Minibinder design against a Bacteroidota DUF4468 domain-containing protein

The target was a DUF4468 domain-containing protein from Bacteroidota.

Target sequence: MPIDEDTKLITYKEVVWQEGESAKLYTTAISWINANYKNPNEVTSVREPENGKLVLNPRFKIFNVDKKGVQTDGGIIKYTLKLEFKPNRYRYVFTDFNLQAVSKYPLERWLDKKDPQYTPACDNYLYQVDTTVNGIIKSLKKGMVPKVTKVDEW

Starting minibinder: SNYMLEQYIKAIQENNELIKASSDKKEITAYIQRALKYLDELVDLLKKKKIPEDEPVYIAAAKAEDELLALYFKFLKDNA

All structures and effects on binding described here were computed, not measured.

The first step made three swaps in the starting design, T29→L, F73→H and L76→W, and predicted affinity decreased sharply. No reliable pose emerged. On binder helix 3, F73 had rested against target W110, Q117 and C122, and L76 against target A121 and Y125, while T29 on helix 2 only grazed target T72. A more polar ring or a much bulkier neighbour may have spoiled this largely hydrophobic fit. The starting design remained the template, the best design so far and the basis for further swaps.

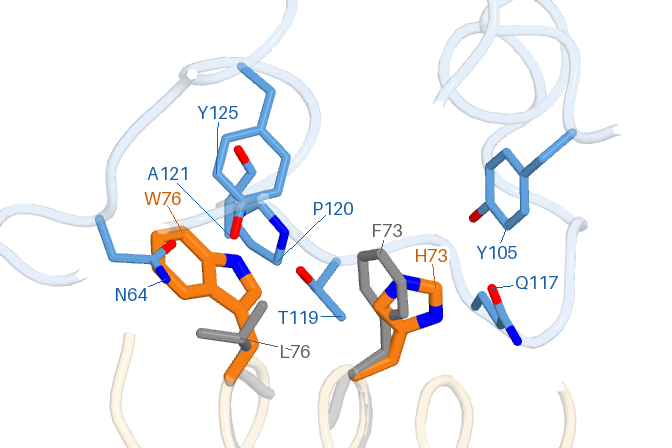
L76→W and F73→H overlaid on the template's pose near target Y105, Q117, A121 and Y125, with old side chains gray, new ones orange and target residues blue. In every panel, a dashed line is a polar contact in that particular model; the discussion ignores those that don't recur across predictions.

With K77→R alone, the design was predicted to bind worse. The lysine, on helix 3, had lain against target T119. Arginine keeps the positive charge, and without a trustworthy pose the contacts offered no explanation.

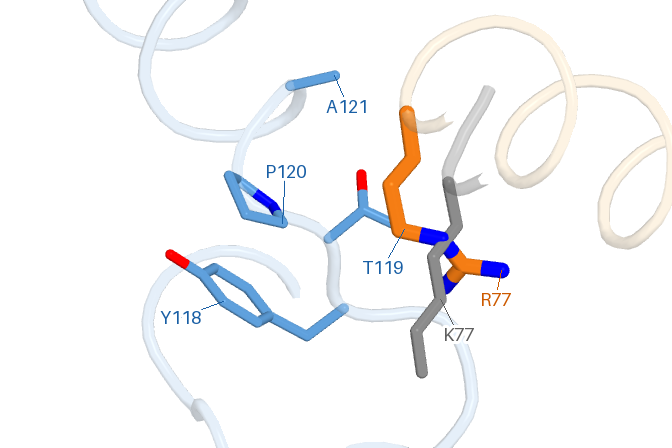
K77→R beside target Y118, T119, P120 and A121.

Pairing Y58→F with F73→I brought a large decrease in predicted affinity. Y58, on helix 3, had touched target V102 and hydrogen bonded to its backbone. The swaps removed both its hydroxyl and the aromatic ring at 73, and the variant could not be placed with confidence, so their effects could not be separated.

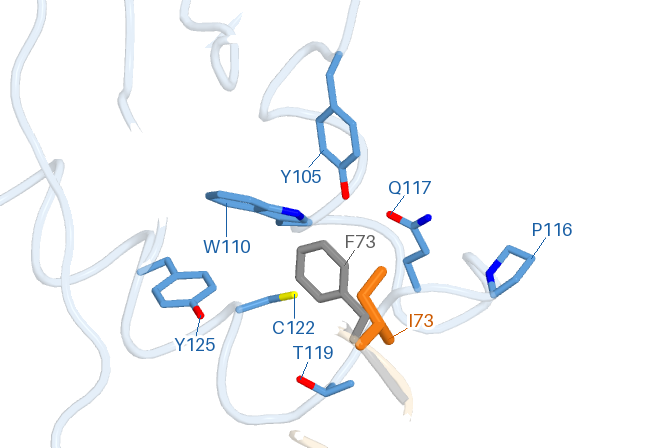
F73→I overlaid on the template's pose near target W110, Q117 and C122.

The single swap D44→N was predicted to bind far worse. D44, on helix 2, had formed a salt bridge with target R59, and the variant had no dependable pose. Asparagine is similar in size but neutral, which suggested that the negative charge mattered.

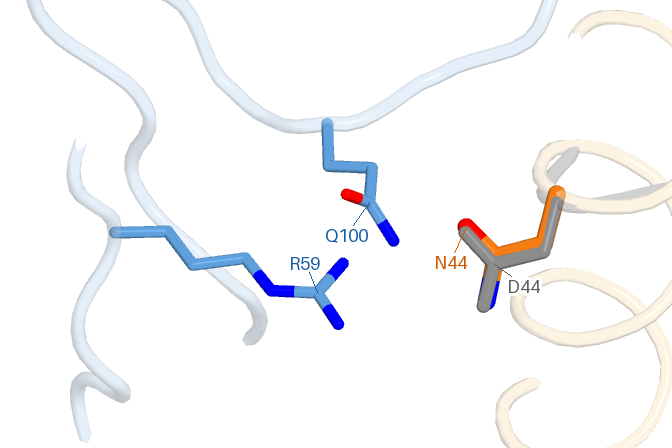
D44→N overlaid on the template's pose beside target R59 and Q100.

Next came N16→I, E65→Q and K77→R, and predicted affinity decreased. Position 16, on helix 1, made no lasting target contact in either form. On helix 3, Q65 kept the glutamate's contacts with target A101 and V102 but lost its hydrogen bond to the S103 backbone. R77 added hydrogen bonds to the backbones of target P116 and Y118. Binder Q33 gained contact with target D73, while F73 lost target C122. No single swap could be blamed.

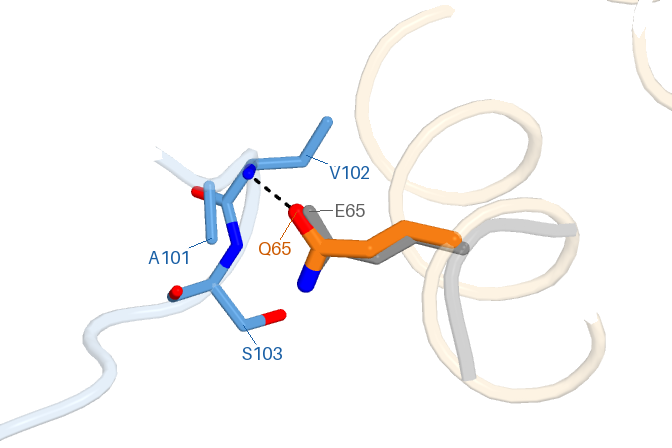
E65→Q beside target A101, V102 and S103.

A variant carrying F73→Y and L76→I was predicted to bind much worse, and its pose was uncertain. A hydroxyl may have been hard to accommodate near target W110, or the branched isoleucine may have fitted less well against target A121 and Y125.

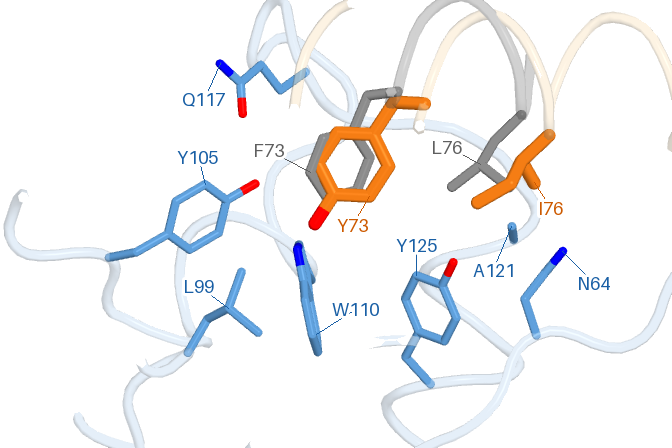
F73→Y and L76→I near target L99, W110, A121 and Y125.

After Y72→K, predicted affinity increased, and this variant became the template. The tyrosine, on helix 3, had hydrogen bonded to target N64, Y125 and the G74 backbone; lysine kept only the backbone bond. However, binder F73 now reached target Y125, and Q33 leaned on target D73, although binder D40 also came near that like-charged residue. The slimmer, flexible side chain may have let the helices settle more closely.

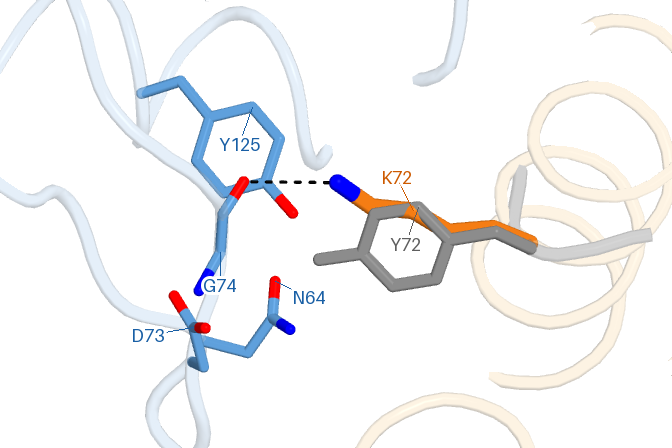
Y72→K among target N64, D73, G74 and Y125.

Combining K47→Q, A61→Y and A62→I made predicted affinity decrease steeply, with no credible pose. K47, on helix 2, had sat near the like-charged target K78. On helix 3, A61 had pressed against target V102, and A62 had just brushed V102 and S103. Two large side chains plausibly crowded this target loop, though neither was tested alone.

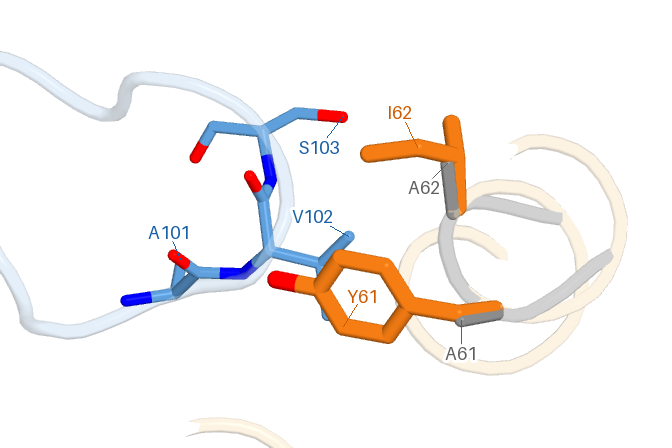
A61→Y and A62→I overlaid on the template's pose beside target A101, V102 and S103.

F73→L, made on its own, was predicted to bind far worse. The phenylalanine had nestled among target W110, Q117, C122 and Y125, whereas the leucine variant found no convincing pose. Being hydrophobic was apparently not enough, and the site seemed to need the size and flat shape of the phenyl ring.

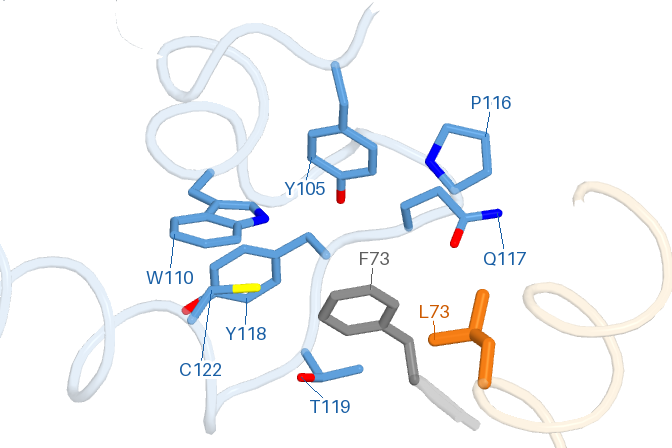
F73→L near target Y105, W110, Q117 and C122.

L36→I left predicted affinity essentially unchanged. Both side chains, on helix 2, only skimmed target D73. Binder T29 gained contact with target T72, while Q33 lost its packing and backbone hydrogen bond with target D73. The template kept its leucine.

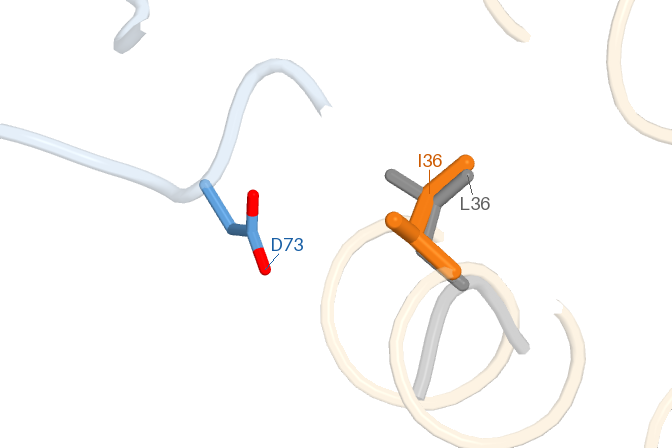
L36→I beside target D73.

With L42→V and K47→E, both on helix 2, the design was predicted to bind better, and both swaps were carried forward. Position 42 hardly met target V102 before or after. At 47, a positive charge facing target K78 gave way to a glutamate that formed a salt bridge with it. Turning repulsion into attraction was the likelier cause, although the swaps were not separated.

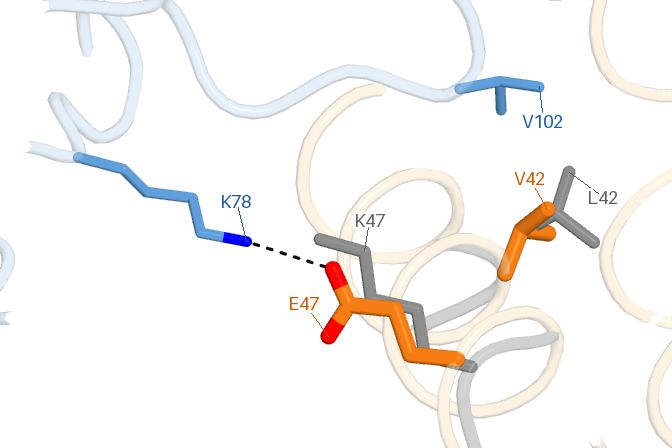
K47→E and L42→V with target K78 and V102.

The following step combined E47→L, E65→K and K72→M, and predicted affinity decreased greatly. The model gave no firm pose. The swaps removed the acid paired with target K78, reversed the charge beside target A101, V102 and S103, and took away the amine able to bond to the target G74 backbone. Any of these could have contributed.

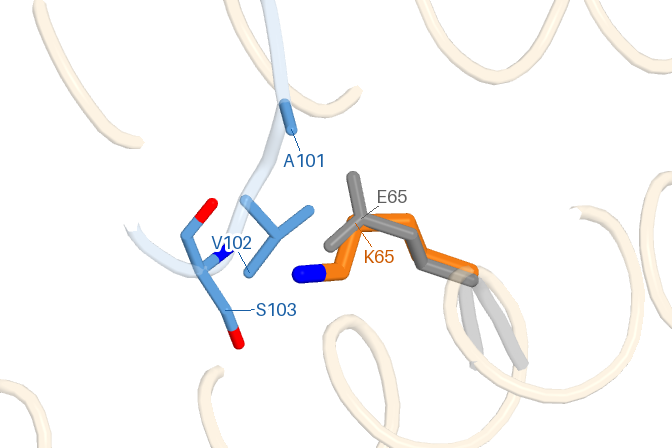
E65→K overlaid on the template's pose near target A101, V102 and S103.

For N79→Q, predicted affinity stayed about the same. Neither amide, at the end of helix 3, made persistent contact with the target, so an extra methylene had little to affect. The swap was not kept.

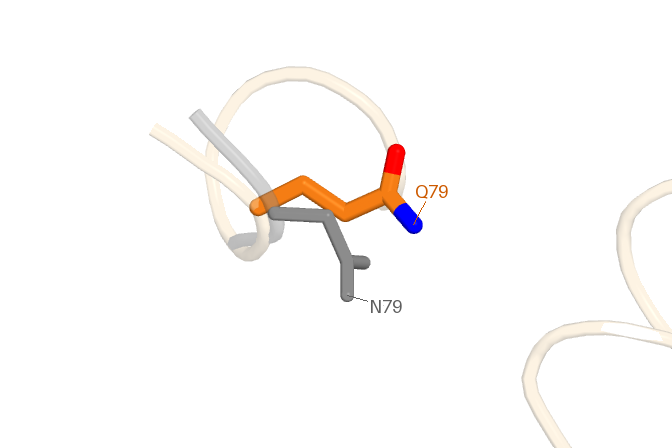
N79→Q, with no target residue close enough to be drawn.

The E65→N variant was predicted to bind better and became the template. Asparagine still touched target V102 and bonded to its backbone, but gave up the contacts with A101 and S103. Further along the helix, binder F73 gained target L99 and Y105. The shorter, neutral side chain may have let helix 3 seat its phenylalanine more fully.

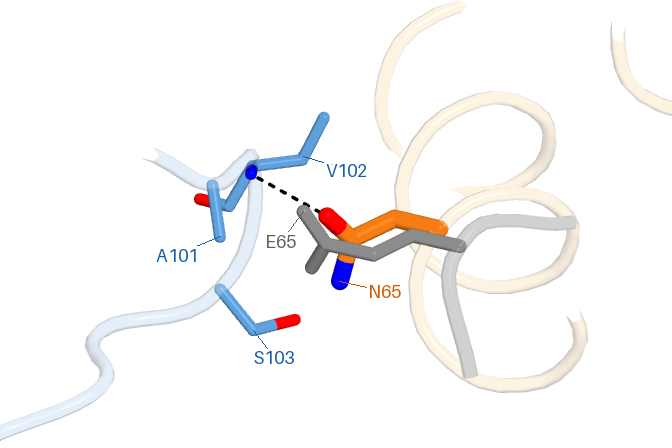
E65→N against target A101, V102 and S103.

When D40→N, L68→F and K77→R were made together, predicted affinity increased, and all three entered the template. N40, on helix 2, kept the aspartate's hydrogen bond to target Q100 without its repulsion from target D73. Position 68, on helix 3, had no stable target contact either way. R77 stayed against target T119 and bonded to the P116 and Y118 backbones. Binder Q33 packed and bonded with target D73, and L36 met target G75, while T29 left target T72. Relief of the repulsion was a plausible cause, especially as R77 had fared worse alone on the starting design, but no swap was isolated here.

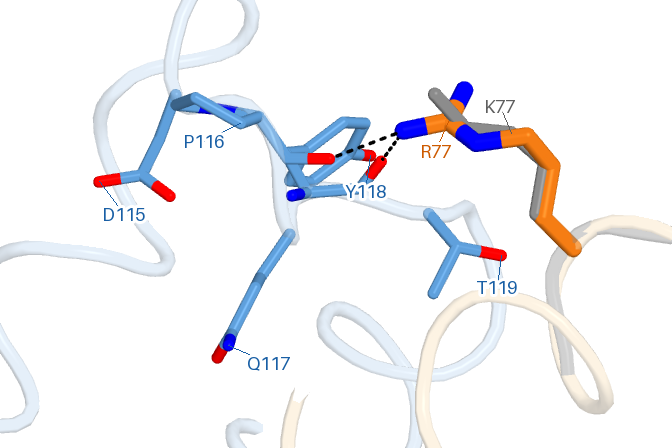
K77→R alongside target P116, Y118 and T119.

L69→G with F73→M was predicted to bind worse. L69, on helix 3, had covered target Y105, whereas glycine scarcely reached target Q117. Methionine touched only target T119, leaving the phenylalanine's whole pocket. Binder K72 lost its bond to target G74 and L76 lost target Y125, despite new contacts from binder A62 and N65 to target V102 and A101, respectively. Reduced hydrophobic packing probably contributed, and glycine also tends to weaken helices.

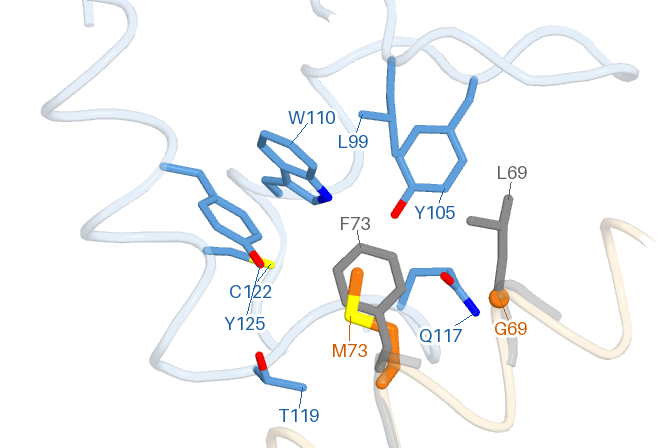
F73→M and L69→G near target Y105, W110, Q117, T119 and Y125.

V43→I and Y58→F together made little difference to predicted affinity and were not adopted. I43, on helix 2, lay against target Q100, A101 and V102 as valine had. F58 still touched V102 but lost the backbone hydrogen bond. Binder L36 left target G75, and the D44 salt bridge to target R59 disappeared. Neither the hydroxyl nor that bridge therefore seemed indispensable in this background.

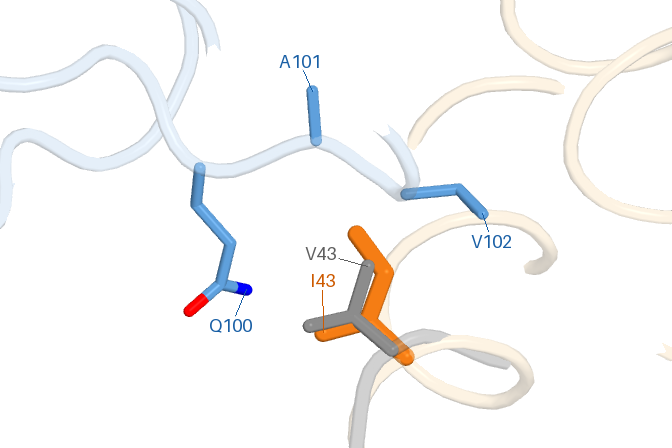
V43→I against target Q100, A101 and V102.

With V42→G, A61→G and F73→W, predicted affinity decreased. G42 lost its faint contact with target V102, and G61 only just reached it. Tryptophan kept target L99, W110, Q117 and Y125 and hydrogen bonded to Q117, but lost Y105 and C122, while binder L76 lost Y125. Binder N40 met target I76 and bonded to Q100 through its backbone instead of its side chain, and D44 also bonded to Q100. The larger ring or the two helical glycines could have been responsible.

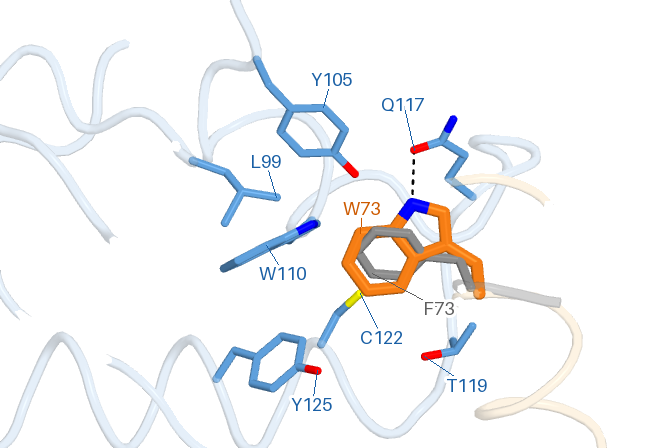
F73→W among target L99, Y105, W110, Q117, C122 and Y125.

The best design overall carried D40→N, L42→V, K47→E, E65→N, L68→F, Y72→K and K77→R. It was predicted to bind far better than the starting design, with a confidently modelled interface.

Final minibinder: SNYMLEQYIKAIQENNELIKASSDKKEITAYIQRALKYLNEVVDLLEKKKIPEDEPVYIAAAKANDEFLALKFKFLRDNA

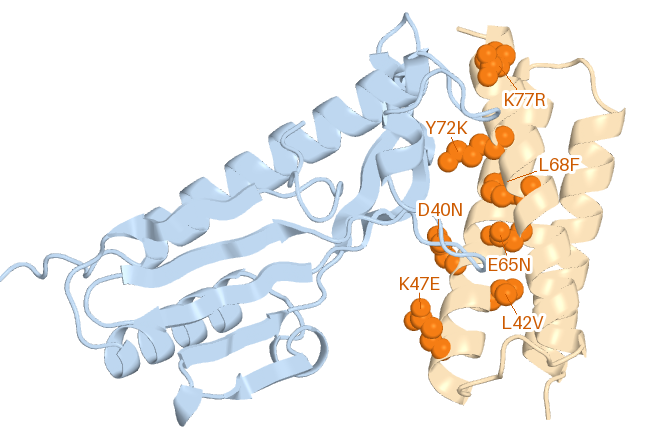
The whole final complex, with the target pale blue, the binder pale orange and side chains that differ from the start as orange spheres.

The predictions favored an interface built on binder helices 2 and 3. Its anchor was F73, surrounded by target L99, Y105, W110, Q117, C122 and Y125 and flanked by the hydrophobic binder residues L69 and L76. Every variant that replaced F73 was predicted to bind worse, although only leucine was tried alone. Around target V102, the favored arrangement was hydrophobic side chains at binder 43, 46 and 58, a small alanine at 61 and a short, neutral asparagine at 65.

Among polar positions, the predictions favored acids at binder 44 and 47, facing target R59 and K78, a neutral amide at 40 near target D73 and Q100, and lysine rather than tyrosine at 72. Binder Q33, D66 and R77 added hydrogen bonds, though the value of R77 stayed uncertain. The predictions argued for avoiding like charges across the interface and, more tentatively because these came in combinations, bulky residues at 61 and 62, glycines in the contacting helices and replacements for L76.